Interface mutations in a minibinder against a GrpB family protein

The target was a GrpB family protein from Halobacteria, or possibly one domain of it.

Target sequence: MSETPIKVVEYNPNWPNQFKSERQRLTTVLNEYTARIEHIGSTAVEGLRAKPIIDITAVVTDLNGLWGDIDKLSAGFGYELSHIPSNWLFLQRTEDSGQSYNLHLIKESSNQWKDDLLFREYLRSYPDVRNEYATVKQEAAESHPNNITEYNAAKNDFCASVLERAKDDDSIQISTRES

The site comprised a helix, a neighbouring strand and the adjoining loops. The binder, a minibinder of 77 residues, met it mainly through its first helix and second strand.

Starting binder sequence: MPVKVKDYNVTTSISDPAKDQGIVYRIIKEIIRDDPDVDEAWVRGVERTKEQSIFRYEAYNENGELVARITIRIKRR

Modelled complex:
Amino acid sequence: MSETPIKVVEYNPNWPNQFKSERQRLTTVLNEYTARIEHIGSTAVEGLRAKPIIDITAVVTDLNGLWGDIDKLSAGFGYELSHIPSNWLFLQRTEDSGQSYNLHLIKESSNQWKDDLLFREYLRSYPDVRNEYATVKQEAAESHPNNITEYNAAKNDFCASVLERAKDDDSIQISTRES
Amino acid sequence: MPVKVKDYNVTTSISDPAKDQGIVYRIIKEIIRDDPDVDEAWVRGVERTKEQSIFRYEAYNENGELVARITIRIKRR
């Protein structure tokens, strides 16, 4: 997974169902540590070309308790630690079918998960912006076909612009009742 | 002025191989805590055998520059 060639594919209408099935699995382990588990990223936006990796955010209310039990996500559950920043965790799983999942464990007090949801809702609300993002991703993939860091960097200005617009748009609201 | 890349080599042992992710997490967090140049780490390789697991990470500073390579070897007790 860390060396996977970058591949942007057409939207797969089964991605929401794959997310729902994975959320059910994750709830069996994370229920007492999390407030909500959300489908984020490009696979959460209908019609958007994306890397075929389902991004999931678990909003964590008890990060200290979760850290003590992090091994519950590994061995028998299939997640592996991938990225260890100072204040959240990033884990990855690839099931036997080849479908991959990115799990982001983010503190409830952080604005990061709220920003991810605003970004998602903006793209869901504005198909022209969604289509522009699809073009940006395709160009980034063509320019950096084997370098995920440069691929992500090539999208940064666009993504920051979208988030800024989403924060200024009073019609874009984050649901507080999900999960 | 190129950024010098450090090497961390950590060897430890464990009775229950299902607990290796917690140990990797703890070791990486200790390095982040103790080395002011290290902001985050990314996995680059995982090798598991009956006798041991080897985890390879690359660590970056806040500017995204590679500053360390971390190898964690966990032997079976």

At the outset, the binder's second strand paired with the target strand through backbone hydrogen bonds, binder Ala41 to target Ile84 and binder Val43 to target Ser82. The binder's first helix reached across the site from target Trp67 and Asp71 to target Ile84. All structures and effects described here were computed, and none was measured by experiment. Each mutant was made from the running best and compared with it.

1. R44Q replaced an arginine on the binder's second strand that had no steady contact with the target. Predicted affinity showed no real departure from the running best, and the mutation was not kept. The glutamine made no lasting contact either, which suggested that the charge here mattered little to the interface.

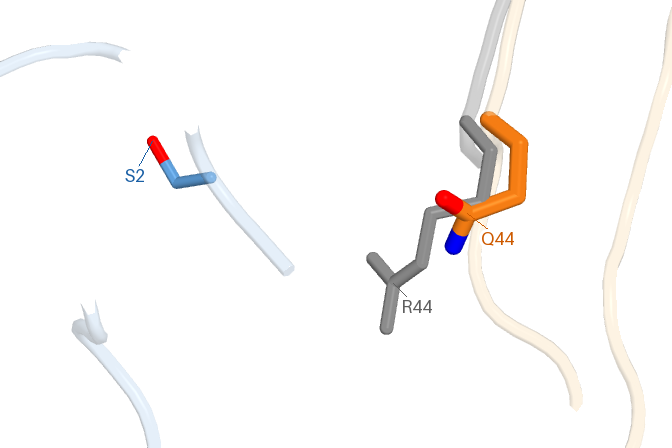
R44Q with target Ser2, showing the old side chain in gray, the new one in orange and the target in blue. Each close-up shows one of several predicted models, with close polar atoms joined by dashes; some don't hold up in repeat predictions, and the text doesn't count them.

2. E40D and W42F shortened two side chains on the same strand. Binder Glu40 and Trp42 both hydrogen-bonded to target His83 and lay against it, and Trp42 also touched target Phe90. Modelled affinity was roughly maintained, and the starting design stayed. The mutant could not be placed reliably on the target, so its contacts offered no explanation.

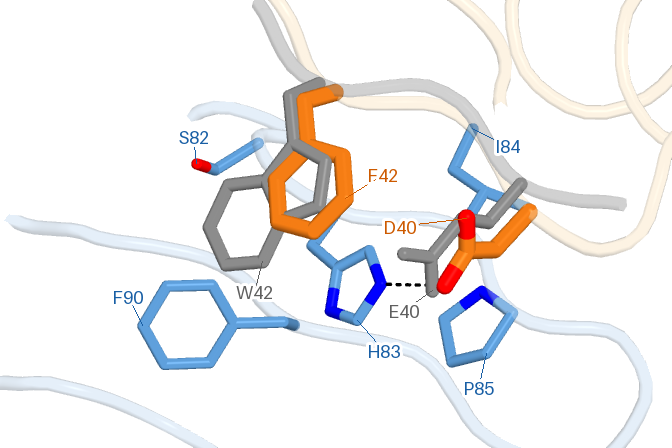
E40D and W42F with target Ser82, His83, Ile84, Pro85 and Phe90.

3. E40Y and A41S changed the binder glutamate beside target His83 and the alanine whose backbone paired with target Ile84. Computed affinity turned out about the same, and neither was kept. Binder Tyr40 rested against target His83 and Pro85 without the old hydrogen bond, while Ser41 preserved the strand pairing. Added packing may have offset the lost polar contact.

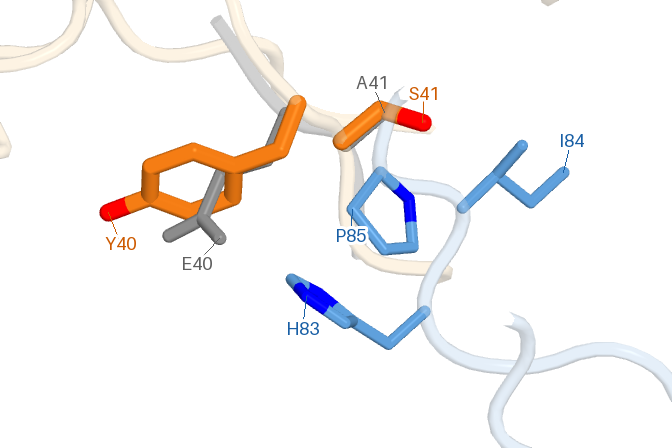
E40Y and A41S with target His83, Ile84 and Pro85.

4. Y25R replaced a tyrosine on the binder's first helix that hydrogen-bonded to target Trp67 and sat among Trp67, Ile84 and Leu89. Predicted affinity diminished against the running best, so the tyrosine stayed. No dependable structure emerged, but a flexible, charged arginine was probably a poor substitute for an aromatic ring on this hydrophobic patch.

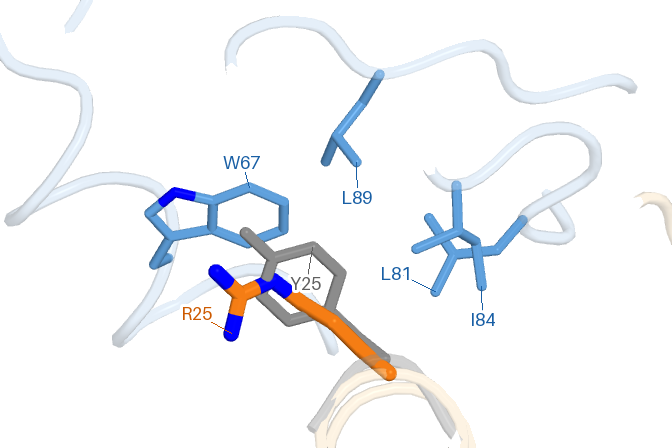
Y25R with target Trp67, Leu81, Ile84 and Leu89.

5. Y57K altered the binder's third strand, where the tyrosine touched target Ile84 and hydrogen-bonded to the backbone of target Leu81. The mutation was predicted to weaken binding and was dropped. The lysine's position was uncertain, though the cost of burying a charge beside target Ile84 was a plausible reason.

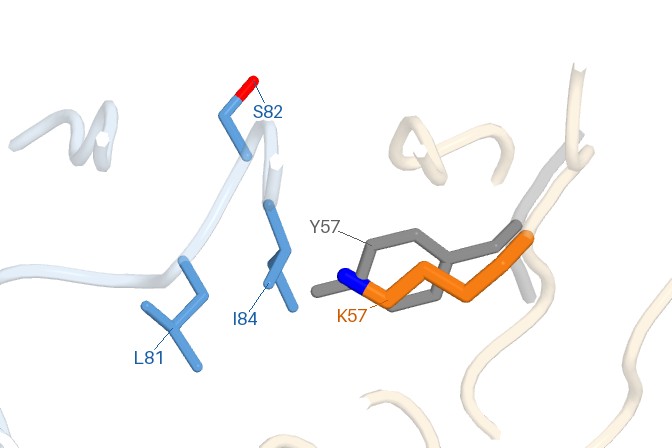
Y57K with target Leu81, Ser82 and Ile84.

6. D39E and E40S changed neighbours on the binder's second strand. Asp39 only grazed target Ile84, Pro85 and Ser86, while Glu40 engaged target His83. In the modelled complex, this mutant bound more favorably, and it became the running best. Binder Glu39 remained just as peripheral, whereas Ser40 kept both the hydrogen bond and the packing with target His83 and added contact with Pro85. A small side chain may have let the strands settle together, but the effects of the two mutations could not be separated.

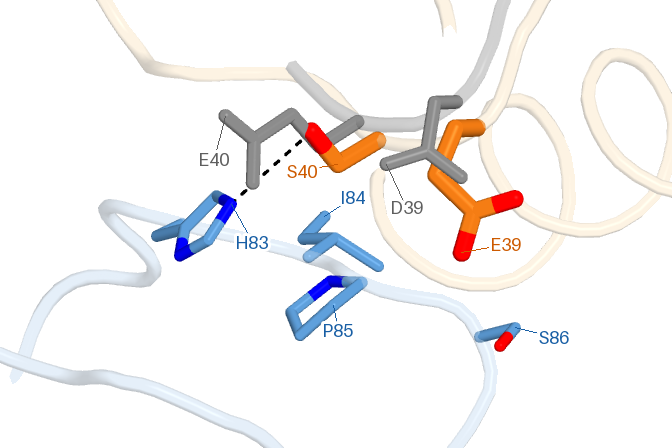
D39E and E40S with target His83, Ile84, Pro85 and Ser86.

7. K29R replaced a lysine on the binder helix that leaned on target Ile84 and hydrogen-bonded to the backbone of target Ser86. Expected affinity stayed level with the running best, and the lysine remained. The arginine bonded to the backbones of target Pro85 and Ser86 and lay against Ser86, while binder Arg26 picked up contact with target Trp67. Losing the contact with Ile84 may have cancelled these gains.

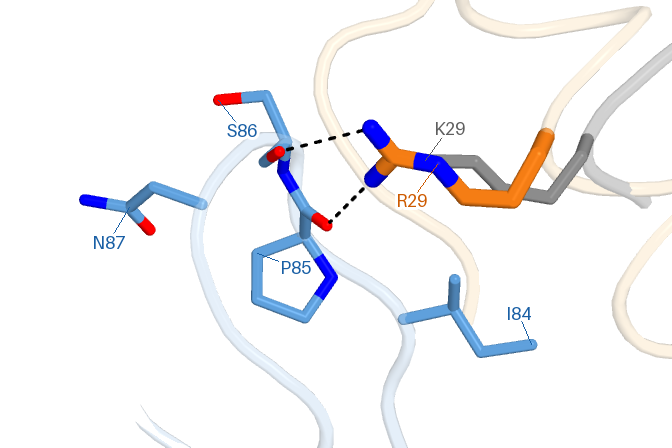
K29R with target Ile84, Pro85, Ser86 and Asn87.

8. E58D shortened a glutamate on the binder's third strand that had no stable partner on the target. Predicted affinity was essentially maintained, and the mutation was set aside. The aspartate kept the charge and likewise stayed out of the interface, which probably explained the lack of effect.

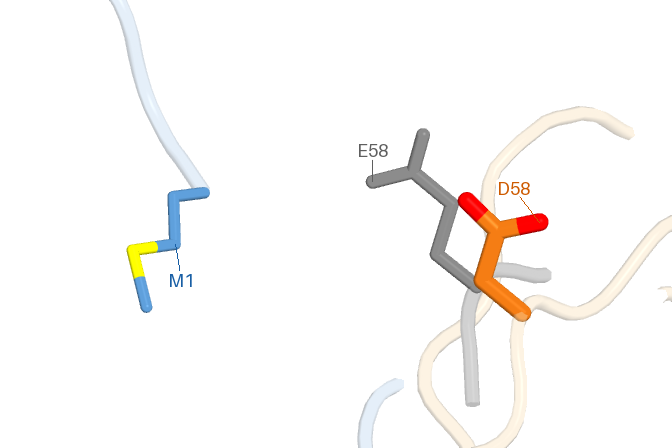
E58D with target Met1.

9. I28L exchanged an isoleucine on the binder helix, which rested against target Ile84, for its isomer. Computed affinity turned out lower, so the isoleucine was retained. The mutant's placement was too uncertain to show contacts. Because the two residues share their size and hydrophobic character, the loss hinted that side-chain shape mattered here.

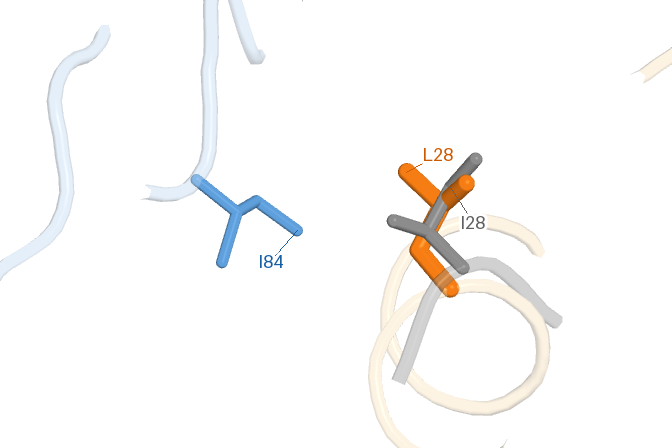
I28L with target Ile84.

10. S40F replaced the binder serine that hydrogen-bonded to target His83 and touched both His83 and Pro85. Modelled affinity fell below the running best, and the serine stayed. Phenylalanine contacted the same two residues but could not form the hydrogen bond. Its bulk or its lack of polarity may have been responsible, although tyrosine had been tolerated in place of glutamate alongside A41S.

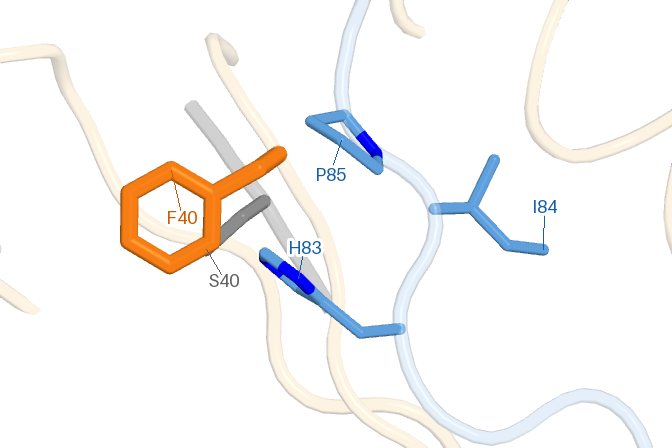
S40F with target His83, Ile84 and Pro85.

11. Y57F removed the hydroxyl from binder Tyr57, which in the running best touched target Ile84 but no longer bonded to target Leu81. The mutation was predicted to strengthen binding greatly and was carried forward. Binder Phe57 still lay against Ile84. Binder Gln21 gained hydrogen bonds to target Ser74 and the Tyr79 backbone while losing its backbone bond to target Asp71. Binder Glu39 formed a backbone pairing with target Ser86, and binder Ser40 let go of target His83. Removing an unpaired hydroxyl from hydrophobic surroundings may have allowed the whole interface to reseat.

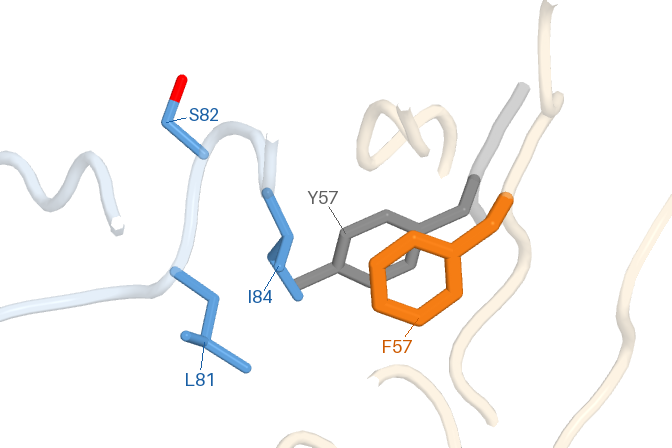
Y57F with target Leu81, Ser82 and Ile84.

12. R26M, I28G and F57L were made together. Binder Arg26 only brushed target Trp67, while binder Ile28 and Phe57 both pressed against target Ile84. In the computed complex, the mutant bound far less favorably, and it was discarded. Met26 had no steady contact, and Gly28 and Leu57 scarcely reached Ile84. Despite some gains elsewhere, binder Lys19 lost target Asp71, and binder Gln21 lost its bond to target Ser74 and its packing against Leu81. Glycine, which removes a side chain and tends to destabilize helices, was a reasonable suspect, but this mutant did not isolate it.

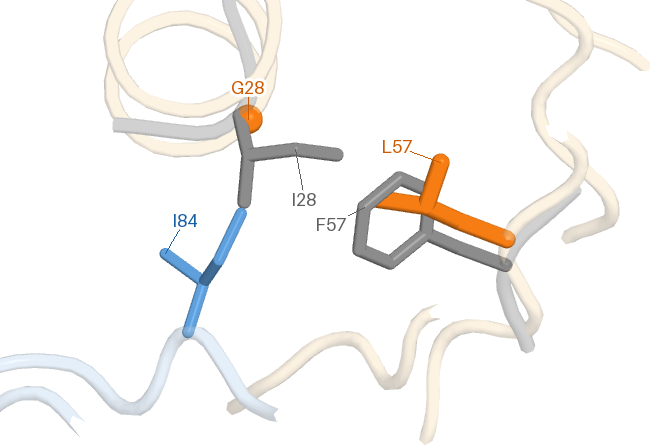
I28G and F57L with target Ile84.

13. F57L alone replaced the binder ring that lay against target Ile84. Predicted affinity improved over the running best, and the leucine was adopted. It made only glancing contact with Ile84, but binder Lys29 gained a hydrogen bond to the target Pro85 backbone, and binder Ser40 recovered its bond and packing with target His83. A smaller hydrophobic residue may have left room for these to form. The previous mutant's loss therefore probably came from I28G, R26M or the combination.

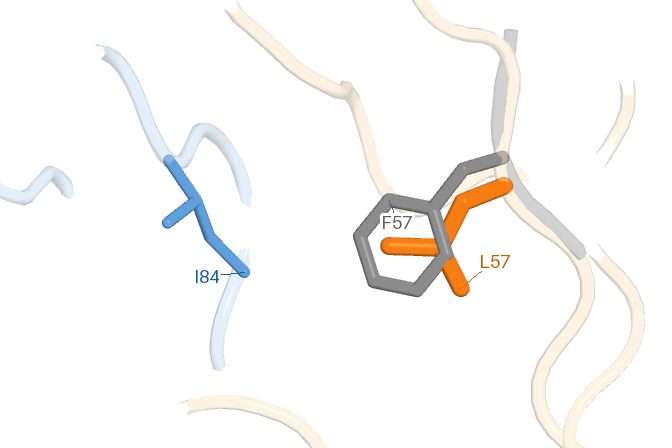
F57L with target Ile84.

14. K29R was made in this new background, where binder Lys29 hydrogen-bonded to the backbones of target Pro85 and Ser86. Expected affinity held about steady, and the running best was unchanged. Arginine made the same bonds and added packing against Ser86, so it seemed largely to duplicate the lysine's role.

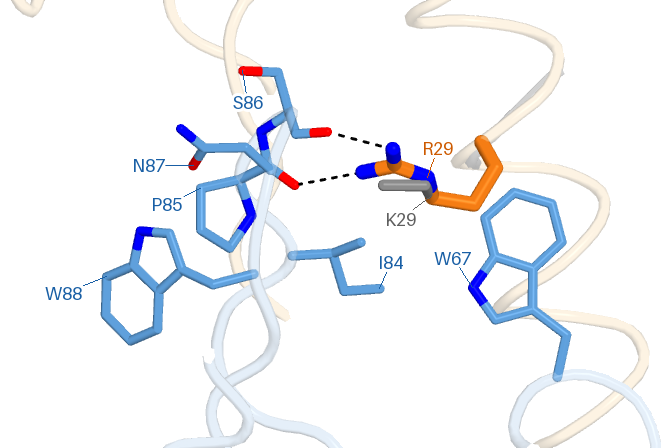
K29R with target Trp67, Ile84, Pro85, Ser86, Asn87 and Trp88.

15. Q21S and V43Y changed the binder's first helix and second strand together. Gln21 hydrogen-bonded to target Ser74 and the backbones of Tyr79 and Leu81, and lay against Glu80 and Leu81. Binder Val43 touched target Leu81 and Ser82 and paired with the Ser82 backbone. Computed affinity turned out far lower, and both were rejected. No reliable arrangement of the complex was obtained. Serine may have been too short for the glutamine's network, tyrosine too bulky for the strand junction, or both.

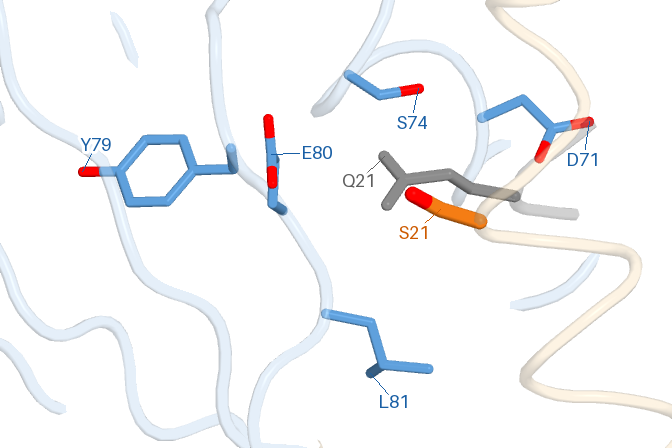
Q21S with target Asp71, Ser74, Tyr79, Glu80 and Leu81.

16. A18I, K29R and I32Q altered a binder loop and the first helix. Ala18 skimmed target Asp71, Ser74 and Ala75, Lys29 bonded to the target Pro85 and Ser86 backbones, and Ile32 rested on target Ser86. In the modelled complex, the mutant bound more favorably, and all three mutations were kept. Binder Ile18 now lay against target Ala75, Arg29 bonded to the target Pro85 and Trp88 backbones, and Gln32 bonded to the target Ile84 backbone. Binder Tyr25 also reached target Ile70, while binder Ser40 lost its bond to target His83 and binder Trp42 left target Phe90. Added hydrophobic contact and backbone bonding probably helped. Since K29R alone had been neutral twice, the gain likely needed at least one of the other mutations.

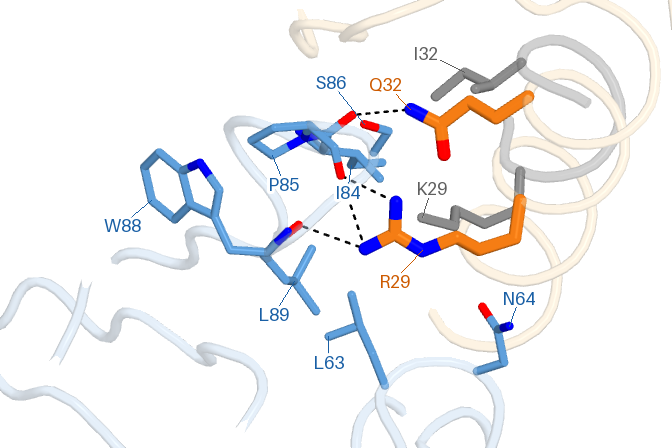
K29R and I32Q with target Leu63, Asn64, Ile84, Pro85, Ser86, Trp88 and Leu89.

This last mutant was the overall best and was predicted to bind far better than the starting design. It carried A18I, K29R, I32Q, D39E, E40S and Y57L, and its interface was modelled with confidence.

Final binder sequence: MPVKVKDYNVTTSISDPIKDQGIVYRIIREIQRDDPDVESAWVRGVERTKEQSIFRLEAYNENGELVARITIRIKRR

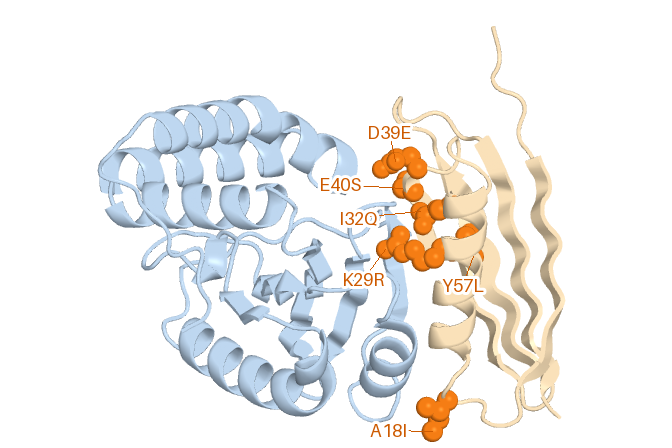
The whole final complex, with the target in pale blue, the binder in pale orange and side chains that differ from the start as orange spheres.

Overall, the predictions favored a binder that paired with the target backbone, through binder positions 39, 41 and 43 to target Ser86, Ile84 and Ser82, and covered the hydrophobic patch alongside. That cover came from an aromatic Tyr25 among target Trp67, Ile70, Ile84 and Leu89, and a β-branched Ile28 against target Ile84. At binder position 57, they favored a modest nonpolar side chain, with leucine ahead of phenylalanine and phenylalanine well ahead of tyrosine.

Around this core, the favored binder had a long polar Gln21 reaching the target backbone, a small Ser40, and lysine or arginine at 29, with Ile18 and Gln32 supported only as part of a group. Binder Trp42 against target His83 and the salt bridge from binder Arg48 to target Glu80 persisted, though neither was shown to be essential. The predictions argued against a positive charge at binder positions 25 or 57, leucine at 28 and phenylalanine at 40. From combined mutations only, they also cautioned against glycine at 28 and against shortening Gln21 while enlarging Val43.